Target, a bacterial DUF5615 domain-containing protein (possibly one domain of it): MRLLFDQNLPPRLVTTLVTMYPGSVHVSMVGFDRAADRLVSDYACDHGYIVVTKDADFTELALASGSGLKVVWLRLGNCTTSKIEMVLRDCREAISRLGEDPDARVLSLE

Starting design, a 75-residue minibinder: MKPVRRRFEGRYLVLDAEVENEEERREAFREFERIREQLKRLFPSIRRRLQFKIKLGGRRAVYYFNLDALRRALQ

A model of the two together, with the target as the first chain:
């Protein structure tokens, strides 16, 4: 499973999670750190990424008919990078289920 | 394990499970899968979206599904 971290998430998550989520990237590493959400979504679908975001706007794109986009929606409130890392580690199985289920589009984590 | 409950929240059909441990969580997923397969056959609504909410202790994870894509695949 490869994750694409949205611009509002720390890029260091790529490095700190490399063992569990190898091949993951941050939007800044692929030139999309200021791109419209639709362009980020298209890139994720084309390259097989699950988008990780705090932003509800990606969930609307993922639930749109025919998109194919999959999103992990972090509803953690004001939190540290360490909290985000911990949640992504603890929820590895849940994220795997999101990736494997052809009908599942969004997984929100609280 | 309490039964998986069904209700509407706005544009979502919500399947709601409250479980005490990982074994019950797996059971809730199996029941959710059975209900989802039945719903796919009976109610191929374009605008309905399915949520599966699992609450284990205080932690909550919510899966959102788009049934519209599945209906197109079956054509």
């Amino acid at each position: 499973m490869r994750l694409l971290f949205d611009q509002n998430l720390p890029p260091r998550l790529v490095t700190t999670l490399v063992t569990m989520y190898p091949g993951s990237v941050h939007v800044s590493m692929v030139g999309f750190d200021r791109a419209a959400d639709r362009l980020v979504s298209d890139y994720a679908c084309d390259h097989g990424y699950i988008v990780v975001t705090k932003d509800a706007d990606f969930t609307e794109l993922a639930l749109a008919s025919g998109s194919g986009l999959k999103v992990v929606w972090l509803r953690l409130g004001n939190c540290t990078t360490s909290k985000i890392e911990m949640v992504l580690r603890d929820c590895r199985e849940a994220i795997s289920r999101l990736g494997e289920d052809p009908d599942a589009r969004v997984l929100s984590l609280e | 394990m309490k039964p998986v409950r069904r209700r509407f929240e706005g544009r979502y059909l919500v399947l709601d499970a409250e479980v005490e441990n990982e074994e019950e969580r797996r059971e809730a997923f199996r029941e959710f899968e059975r209900i989802r397969e039945q719903l796919k056959r009976l109610f191929p609504s374009i605008r309905r979206r399915l949520q599966f909410k699992i609450k284990l202790g205080g932690r909550r994870a919510v899966y959102y599904f788009n049934l519209d894509a599945l209906r197109r695949a079956l054509q």

The site comprised the target's strand from Arg105 to Glu110, the acidic loop before it (Asp101, Asp103, Ala104), a helical face running from Val87 to Leu98, and a patch around Leu63 and Ser65. In the starting design, the binder's fourth strand paired with the target's strand through backbone hydrogen bonds, while its first helix lay against the target's Arg97 and acidic loop.

All structures and changes in binding described here were computed, not measured. Each step applied a mutation to the best design up to that point, called the reference, and was judged against it.

## Step 1: Asp68Asn

The Asp68Asn substitution reduced predicted affinity for the target. The binder's Asp68, in a loop after the fourth strand, had only grazed the target's Ser65, yet the neutral amide left no reliable model of the complex. So faint a contact did not explain the loss, and the starting design remained the reference.

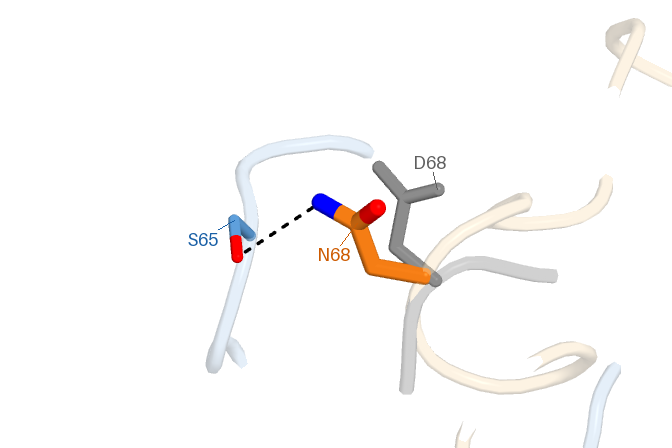
Asp68Asn beside the target's Ser65, with the old side chain in gray, the new one in orange and target residues in blue. These views use one predicted model apiece and draw its polar contacts as dashes; the text goes by what most predictions agree on, which may be fewer bonds.

## Step 2: Ala61Leu

It seemed from the prediction that Ala61Leu left affinity lower. The binder's Ala61, on the fourth strand, had lightly brushed the target's Leu107, Ser108 and Leu109. Leucine might have suited such largely nonpolar neighbors, but the variant could not be placed with confidence, perhaps for lack of room. Alanine was retained.

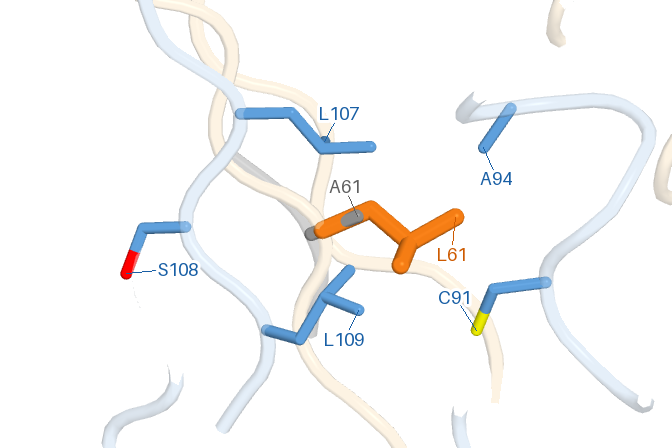
Ala61Leu with the target's Cys91, Ala94, Leu107, Ser108 and Leu109.

## Step 3: Asn66Val

Carrying Asn66Val, the binder was predicted to attach far more firmly. Its Asn66, on the fourth strand, had hydrogen-bonded to the backbone of the target's Leu63. Valine gave up that bond and instead rested against the target's Leu63 and Arg105, preserving the main-chain hydrogen bond to Asp103. The binder's Leu67 also came into contact with that aspartate.

Nonpolar packing was apparently worth more here than the polar bond it replaced, and valine's preference for strands may have helped. This variant became the reference.

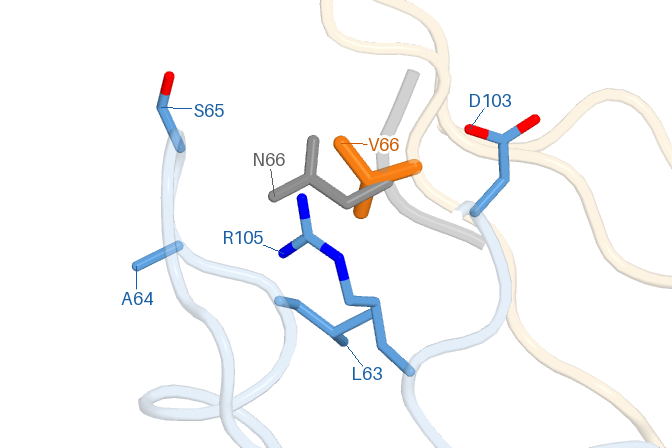
Asn66Val with the target's Leu63, Ala64, Ser65, Asp103 and Arg105.

## Step 4: Phe29Tyr

The Phe29Tyr variant was computed to bind about as tightly as the reference. The binder's Phe29, in the first helix, had lain against the target's Arg97. Tyrosine kept this contact and also reached the target's Asp101, touching it and forming a hydrogen bond.

Elsewhere, the binder's Arg25 met the target's Glu93 and its Arg26 formed a salt bridge with that residue, but its Glu37 approached the like-charged Asp103 of the target. These gains and the repulsion may have canceled out. Phenylalanine stayed.

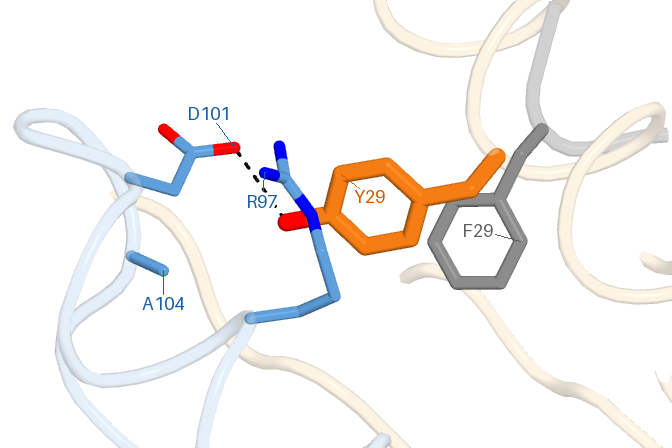
Phe29Tyr with the target's Arg97, Asp101 and Ala104.

## Step 5: Arg47Trp

For Arg47Trp, the predicted effect on binding was strongly unfavorable. From a binder loop, Arg47 had hydrogen-bonded to the backbone of the target's Leu63 and leaned on Ser65. No dependable complex emerged with tryptophan, whose rigid ring probably could not reproduce the reach and bonding geometry of arginine. The mutation was discarded.

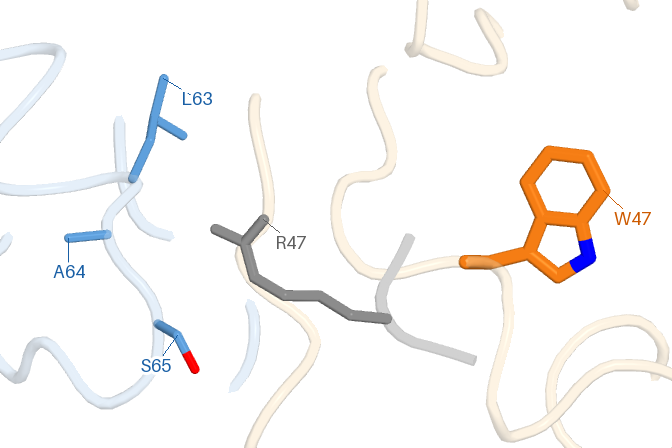
Arg47Trp, laid onto the earlier design's pose, with the target's Leu63, Ala64 and Ser65.

## Step 6: Leu67Val

The Leu67Val substitution lowered computed affinity. At the end of the binder's fourth strand, leucine and valine both touched the target's Asp103, so the contacts offered no clear explanation. The shorter side chain may have packed less fully, and leucine was kept.

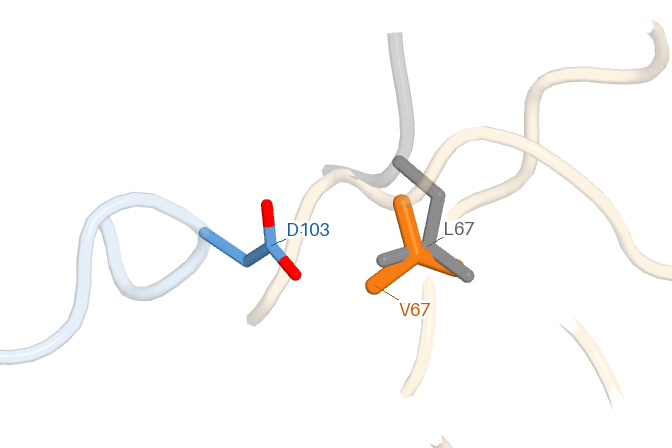
Leu67Val beside the target's Asp103.

## Step 7: Arg25Lys

Arg25Lys appeared to leave predicted affinity higher. In the reference, Arg25 of the binder's first helix had made no lasting contact with the target, whereas lysine formed a salt bridge with the target's Glu93. Since both residues are positive, the benefit presumably came from how the charge was positioned. The mutation joined Asn66Val in the reference.

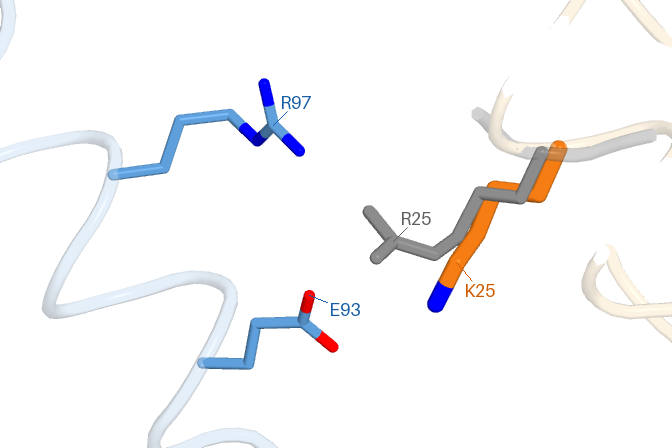
Arg25Lys with the target's Glu93 and Arg97.

## Step 8: Val66Ser

With Val66Ser, the binder was expected to attach much less firmly. Its Val66 had packed against the target's Leu63 and Arg105 and shared a backbone hydrogen bond with Asp103. Serine gave no trustworthy binding arrangement. Small and polar, it probably could not supply the same nonpolar surface, and valine remained.

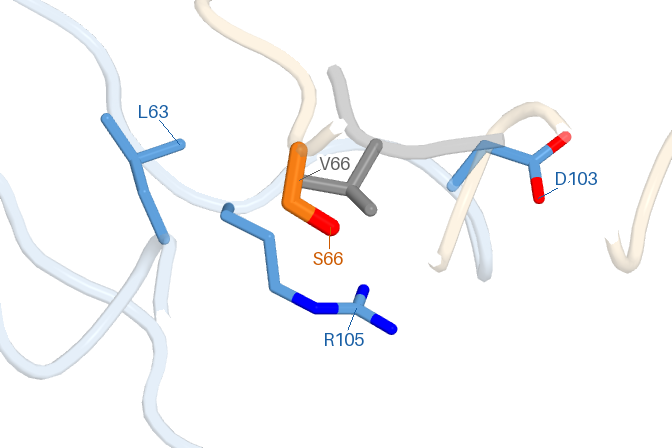
Val66Ser with the target's Leu63, Asp103 and Arg105.

## Step 9: Phe65Leu

The Phe65Leu variant bound more tightly than the reference in the prediction. On the binder's fourth strand, leucine sat against the target's Asp103 and Ala104, just as phenylalanine had. The differences lay elsewhere: the binder's Tyr63 gained contact with the target's Leu98, while its Arg60 and Tyr64 stopped packing against the target's Glu110 and Leu63, respectively.

The smaller side chain may have let the strand settle into a better fit, although the contacts did not establish this. Phe65Leu was carried forward alongside Arg25Lys and Asn66Val.

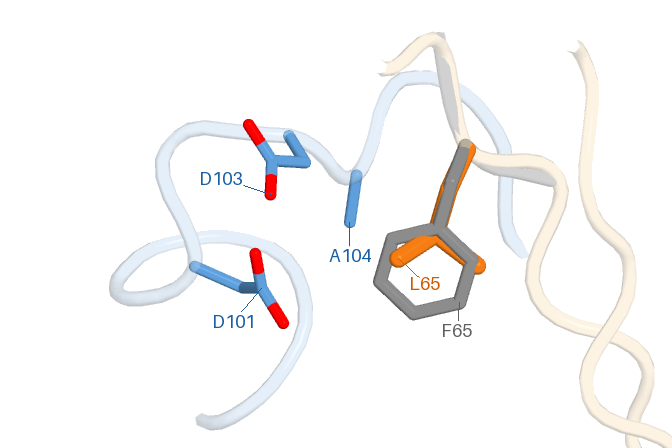
Phe65Leu with the target's Asp101, Asp103 and Ala104.

## Step 10: Arg36Asn

The computed verdict on Arg36Asn was markedly unfavorable. Arg36, in the binder's first helix, had formed salt bridges with the target's Asp101 and Asp103. With the shorter, uncharged asparagine, the position of the binder became uncertain, suggesting that a positive charge reaching this acidic loop helped to anchor it. The reference kept arginine.

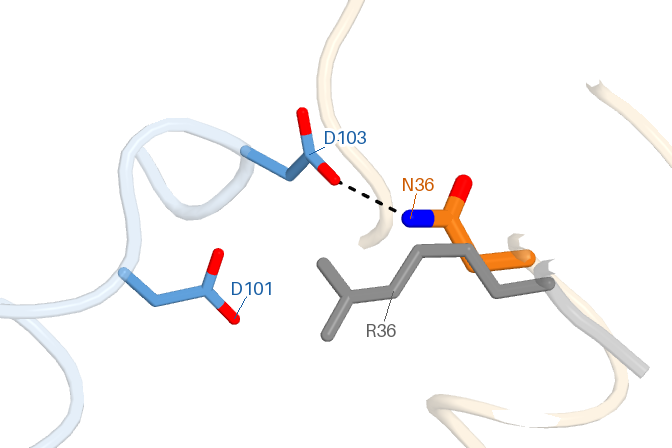
Arg36Asn with the target's Asp101 and Asp103.

## Step 11: Arg47Leu

The Arg47Leu substitution sharply reduced predicted affinity. Leucine's side chain could not donate the hydrogen bond that the binder's Arg47 had made to the backbone of the target's Leu63, and no convincing complex was obtained. Together with tryptophan, it suggested that hydrophobic bulk was no substitute for a long, flexible, charged donor beside the target's Ser65. Arginine was again retained.

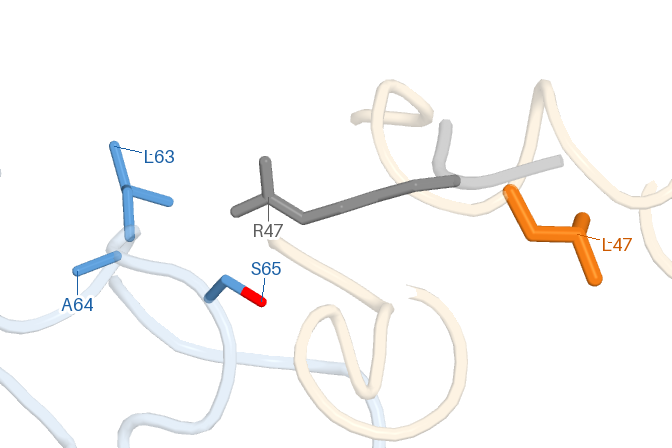
Arg47Leu, laid onto the earlier design's pose, with the target's Leu63, Ala64 and Ser65.

## Step 12: Val66Thr

Val66Thr seemed to leave computed affinity far lower. In this reference, the binder's Val66 lay against the target's Arg105 and kept its backbone bond to Asp103; the threonine variant had no well-defined placement. Threonine has nearly the shape of valine and also favors strands, but carries a hydroxyl in place of a methyl group. The comparison therefore pointed to nonpolar character as valine's main advantage, and the mutation was dropped.

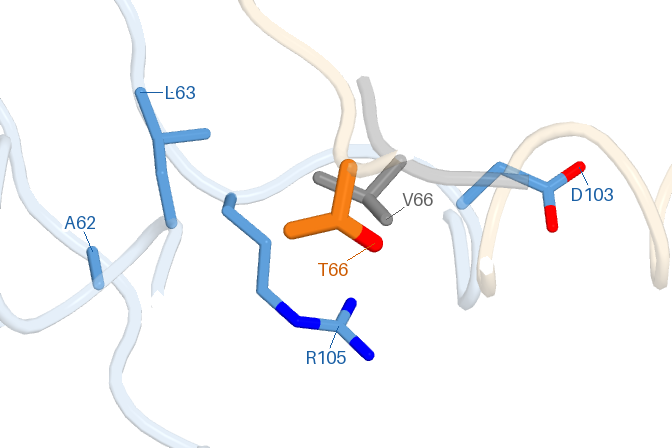
Val66Thr with the target's Ala62, Leu63, Asp103 and Arg105.

## Step 13: Leu65Asn

Carrying Leu65Asn, the binder was modelled as attaching far less firmly. Its Leu65 had rested on the target's Asp103 and Ala104, and the asparagine variant could not be reliably positioned. As the two side chains are similar in size, the likely cause was a polar amide in a place that both leucine and phenylalanine had filled with hydrocarbon. Leucine stayed.

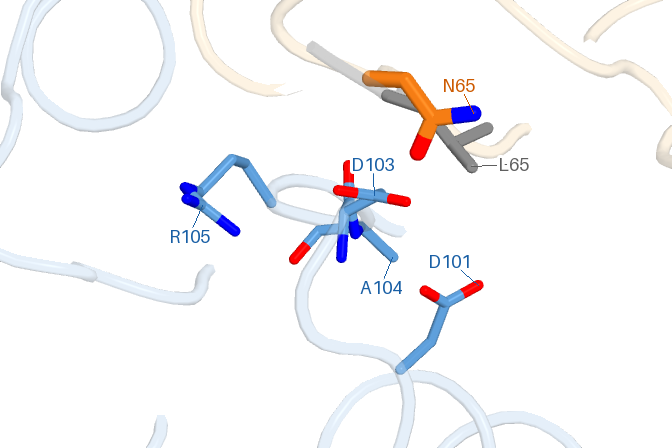
Leu65Asn with the target's Asp101, Asp103, Ala104 and Arg105.

## Step 14: Ala61Lys

The Ala61Lys variant was predicted to bind much less tightly than the reference. The slight contact of the binder's Ala61 with the target's Leu107, Ser108 and Leu109 gave way to an unresolved binding mode. Both larger residues tried here had now fared poorly, consistent with a cramped position, and lysine may also have paid for placing a charge among nonpolar neighbors. The reference was unchanged.

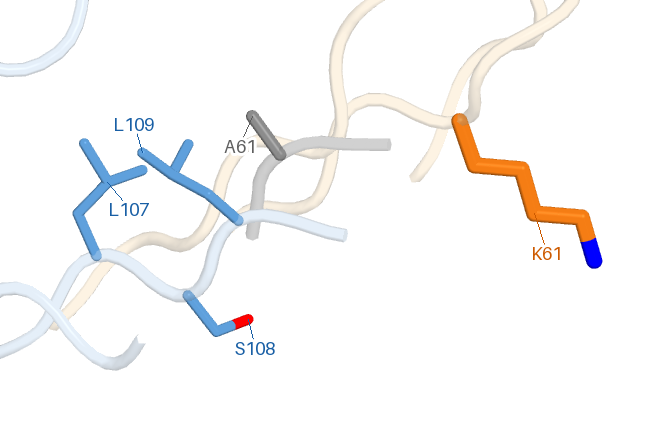
Ala61Lys, laid onto the earlier design's pose, with the target's Leu107, Ser108 and Leu109.

## Step 15: Arg59Tyr

For Arg59Tyr, the predicted verdict was unfavorable. Arg59, at the start of the binder's fourth strand, had formed a salt bridge with the target's Asp90 and touched Cys91. Tyrosine packed against both residues but lost the ionic pairing, for which the ring apparently did not compensate. It was not adopted.

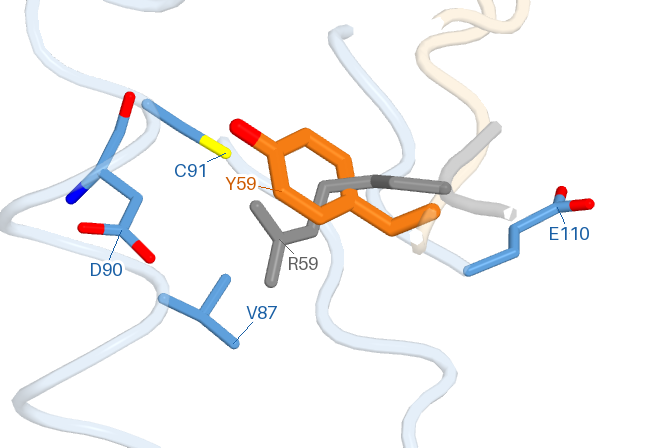
Arg59Tyr with the target's Val87, Asp90, Cys91 and Glu110.

## Step 16: Val62Leu

The Val62Leu substitution greatly reduced modelled affinity and left no credible complex. The binder's Val62 had engaged the target's Ser108 only through backbone hydrogen bonding, so no lost side-chain contact accounted for the result. Valine, branched close to the main chain, may have held the fourth strand in its pairing conformation better than leucine. It was kept.

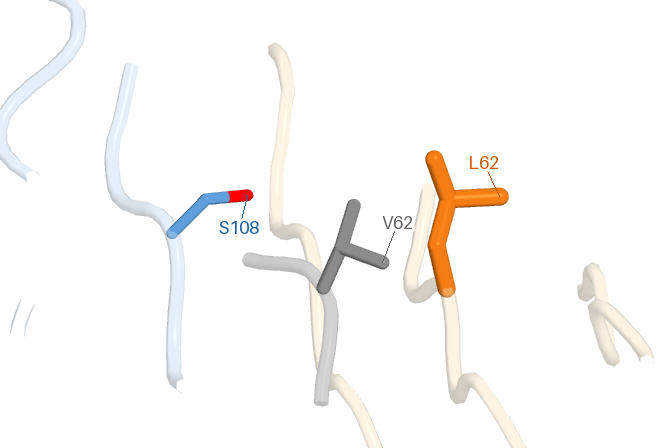
Val62Leu, laid onto the earlier design's pose, beside the target's Ser108.

## Step 17: Phe29Glu

It appeared that Phe29Glu left predicted affinity much lower. Glutamate might in principle have paired with the target's Arg97, on which the binder's Phe29 had rested, but no confident arrangement resulted. Because tyrosine had been tolerated, an aromatic face against the arginine seemed to be what mattered. A negative charge near the target's Asp101 may have added a penalty. Phenylalanine remained.

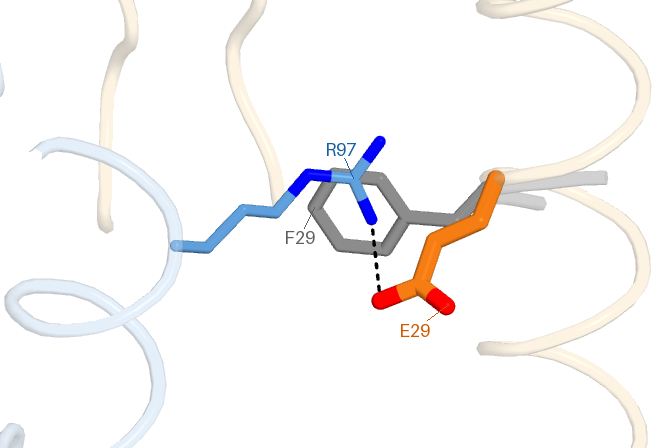
Phe29Glu beside the target's Arg97.

## Step 18: Leu65Met

With Leu65Met, the binder was expected to attach with about equal firmness. Methionine preserved leucine's contacts with the target's Asp103 and Ala104. This binder position thus seemed to accept either aliphatic side chain, having done less well with an aromatic ring and poorly with an amide. With no clear gain, the reference kept leucine.

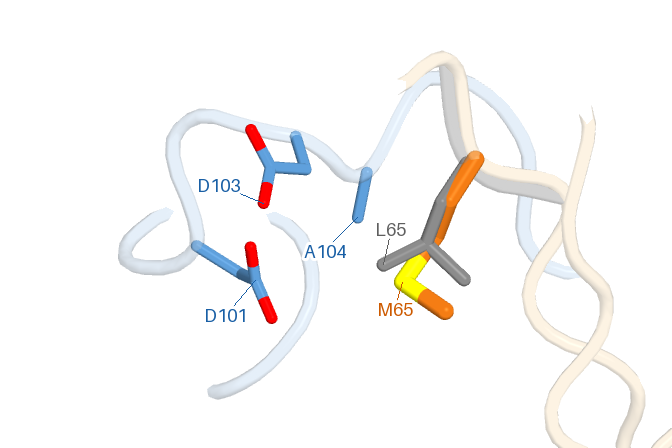
Leu65Met with the target's Asp101, Asp103 and Ala104.

## Step 19: Val66Ser

The Val66Ser variant, now made on the reference containing Phe65Leu, was computed to bind far less tightly. The binder's Val66 had packed against the target's Arg105 and bonded to the backbone of Asp103, whereas serine once more yielded no reliable complex. The neighboring leucine evidently did not relieve the preference for a nonpolar residue, and valine was retained.

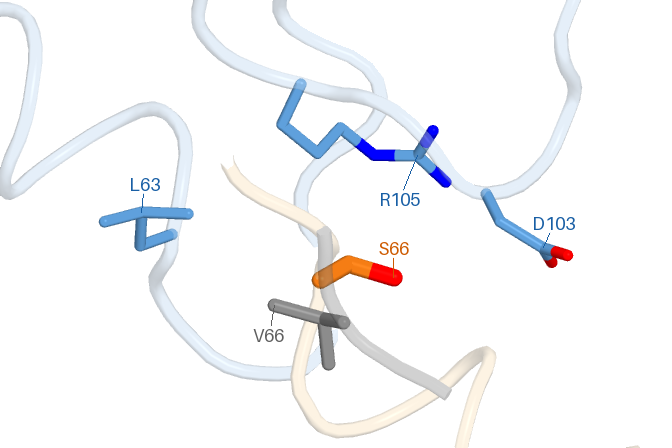
Val66Ser with the target's Leu63, Asp103 and Arg105.

## Final design and preferences of the site

The best design was Arg25Lys + Phe65Leu + Asn66Val. It had a confidently modelled interface and was predicted to bind far better than the starting design.

Final sequence: MKPVRRRFEGRYLVLDAEVENEEEKREAFREFERIREQLKRLFPSIRRRLQFKIKLGGRRAVYYLVLDALRRALQ

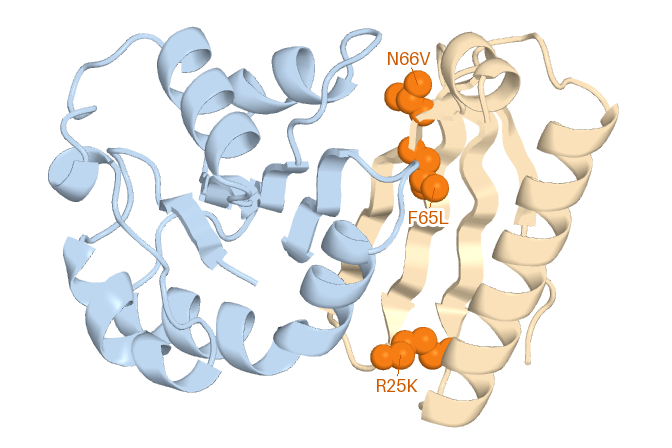
The whole final complex, with the target in pale blue, the binder in pale orange and the side chains that differ from the start as orange spheres.

The modelled interface centered on the binder's fourth strand. Its residues 60, 62, 64 and 66 made backbone hydrogen bonds along the target from Glu110 to Asp103, and its Tyr63, which was never varied, lay against the target's Ala94, Arg97, Leu98 and Leu107. Along this strand, the predictions favored nonpolar side chains of closely matched size: alanine at binder position 61, valine at 62 and 66, leucine or methionine at 65, and leucine at 67.

Around the strand, the predictions favored positive charges facing the target's acidic residues: the binder's Lys25 at Glu93, Arg59 at Asp90, and Arg36 at Asp101 and Asp103. They also favored an aromatic ring at binder position 29 against the target's Arg97, arginine at 47 to reach the backbone of the target's Leu63, and, for unclear reasons, aspartate over asparagine at 68.

The changes to avoid, according to the predictions, were polar side chains at binder positions 65 and 66, added bulk at 61 or 62, a shorter side chain at 67, an acidic residue at 29, and uncharged replacements for the arginines at 36, 47 and 59.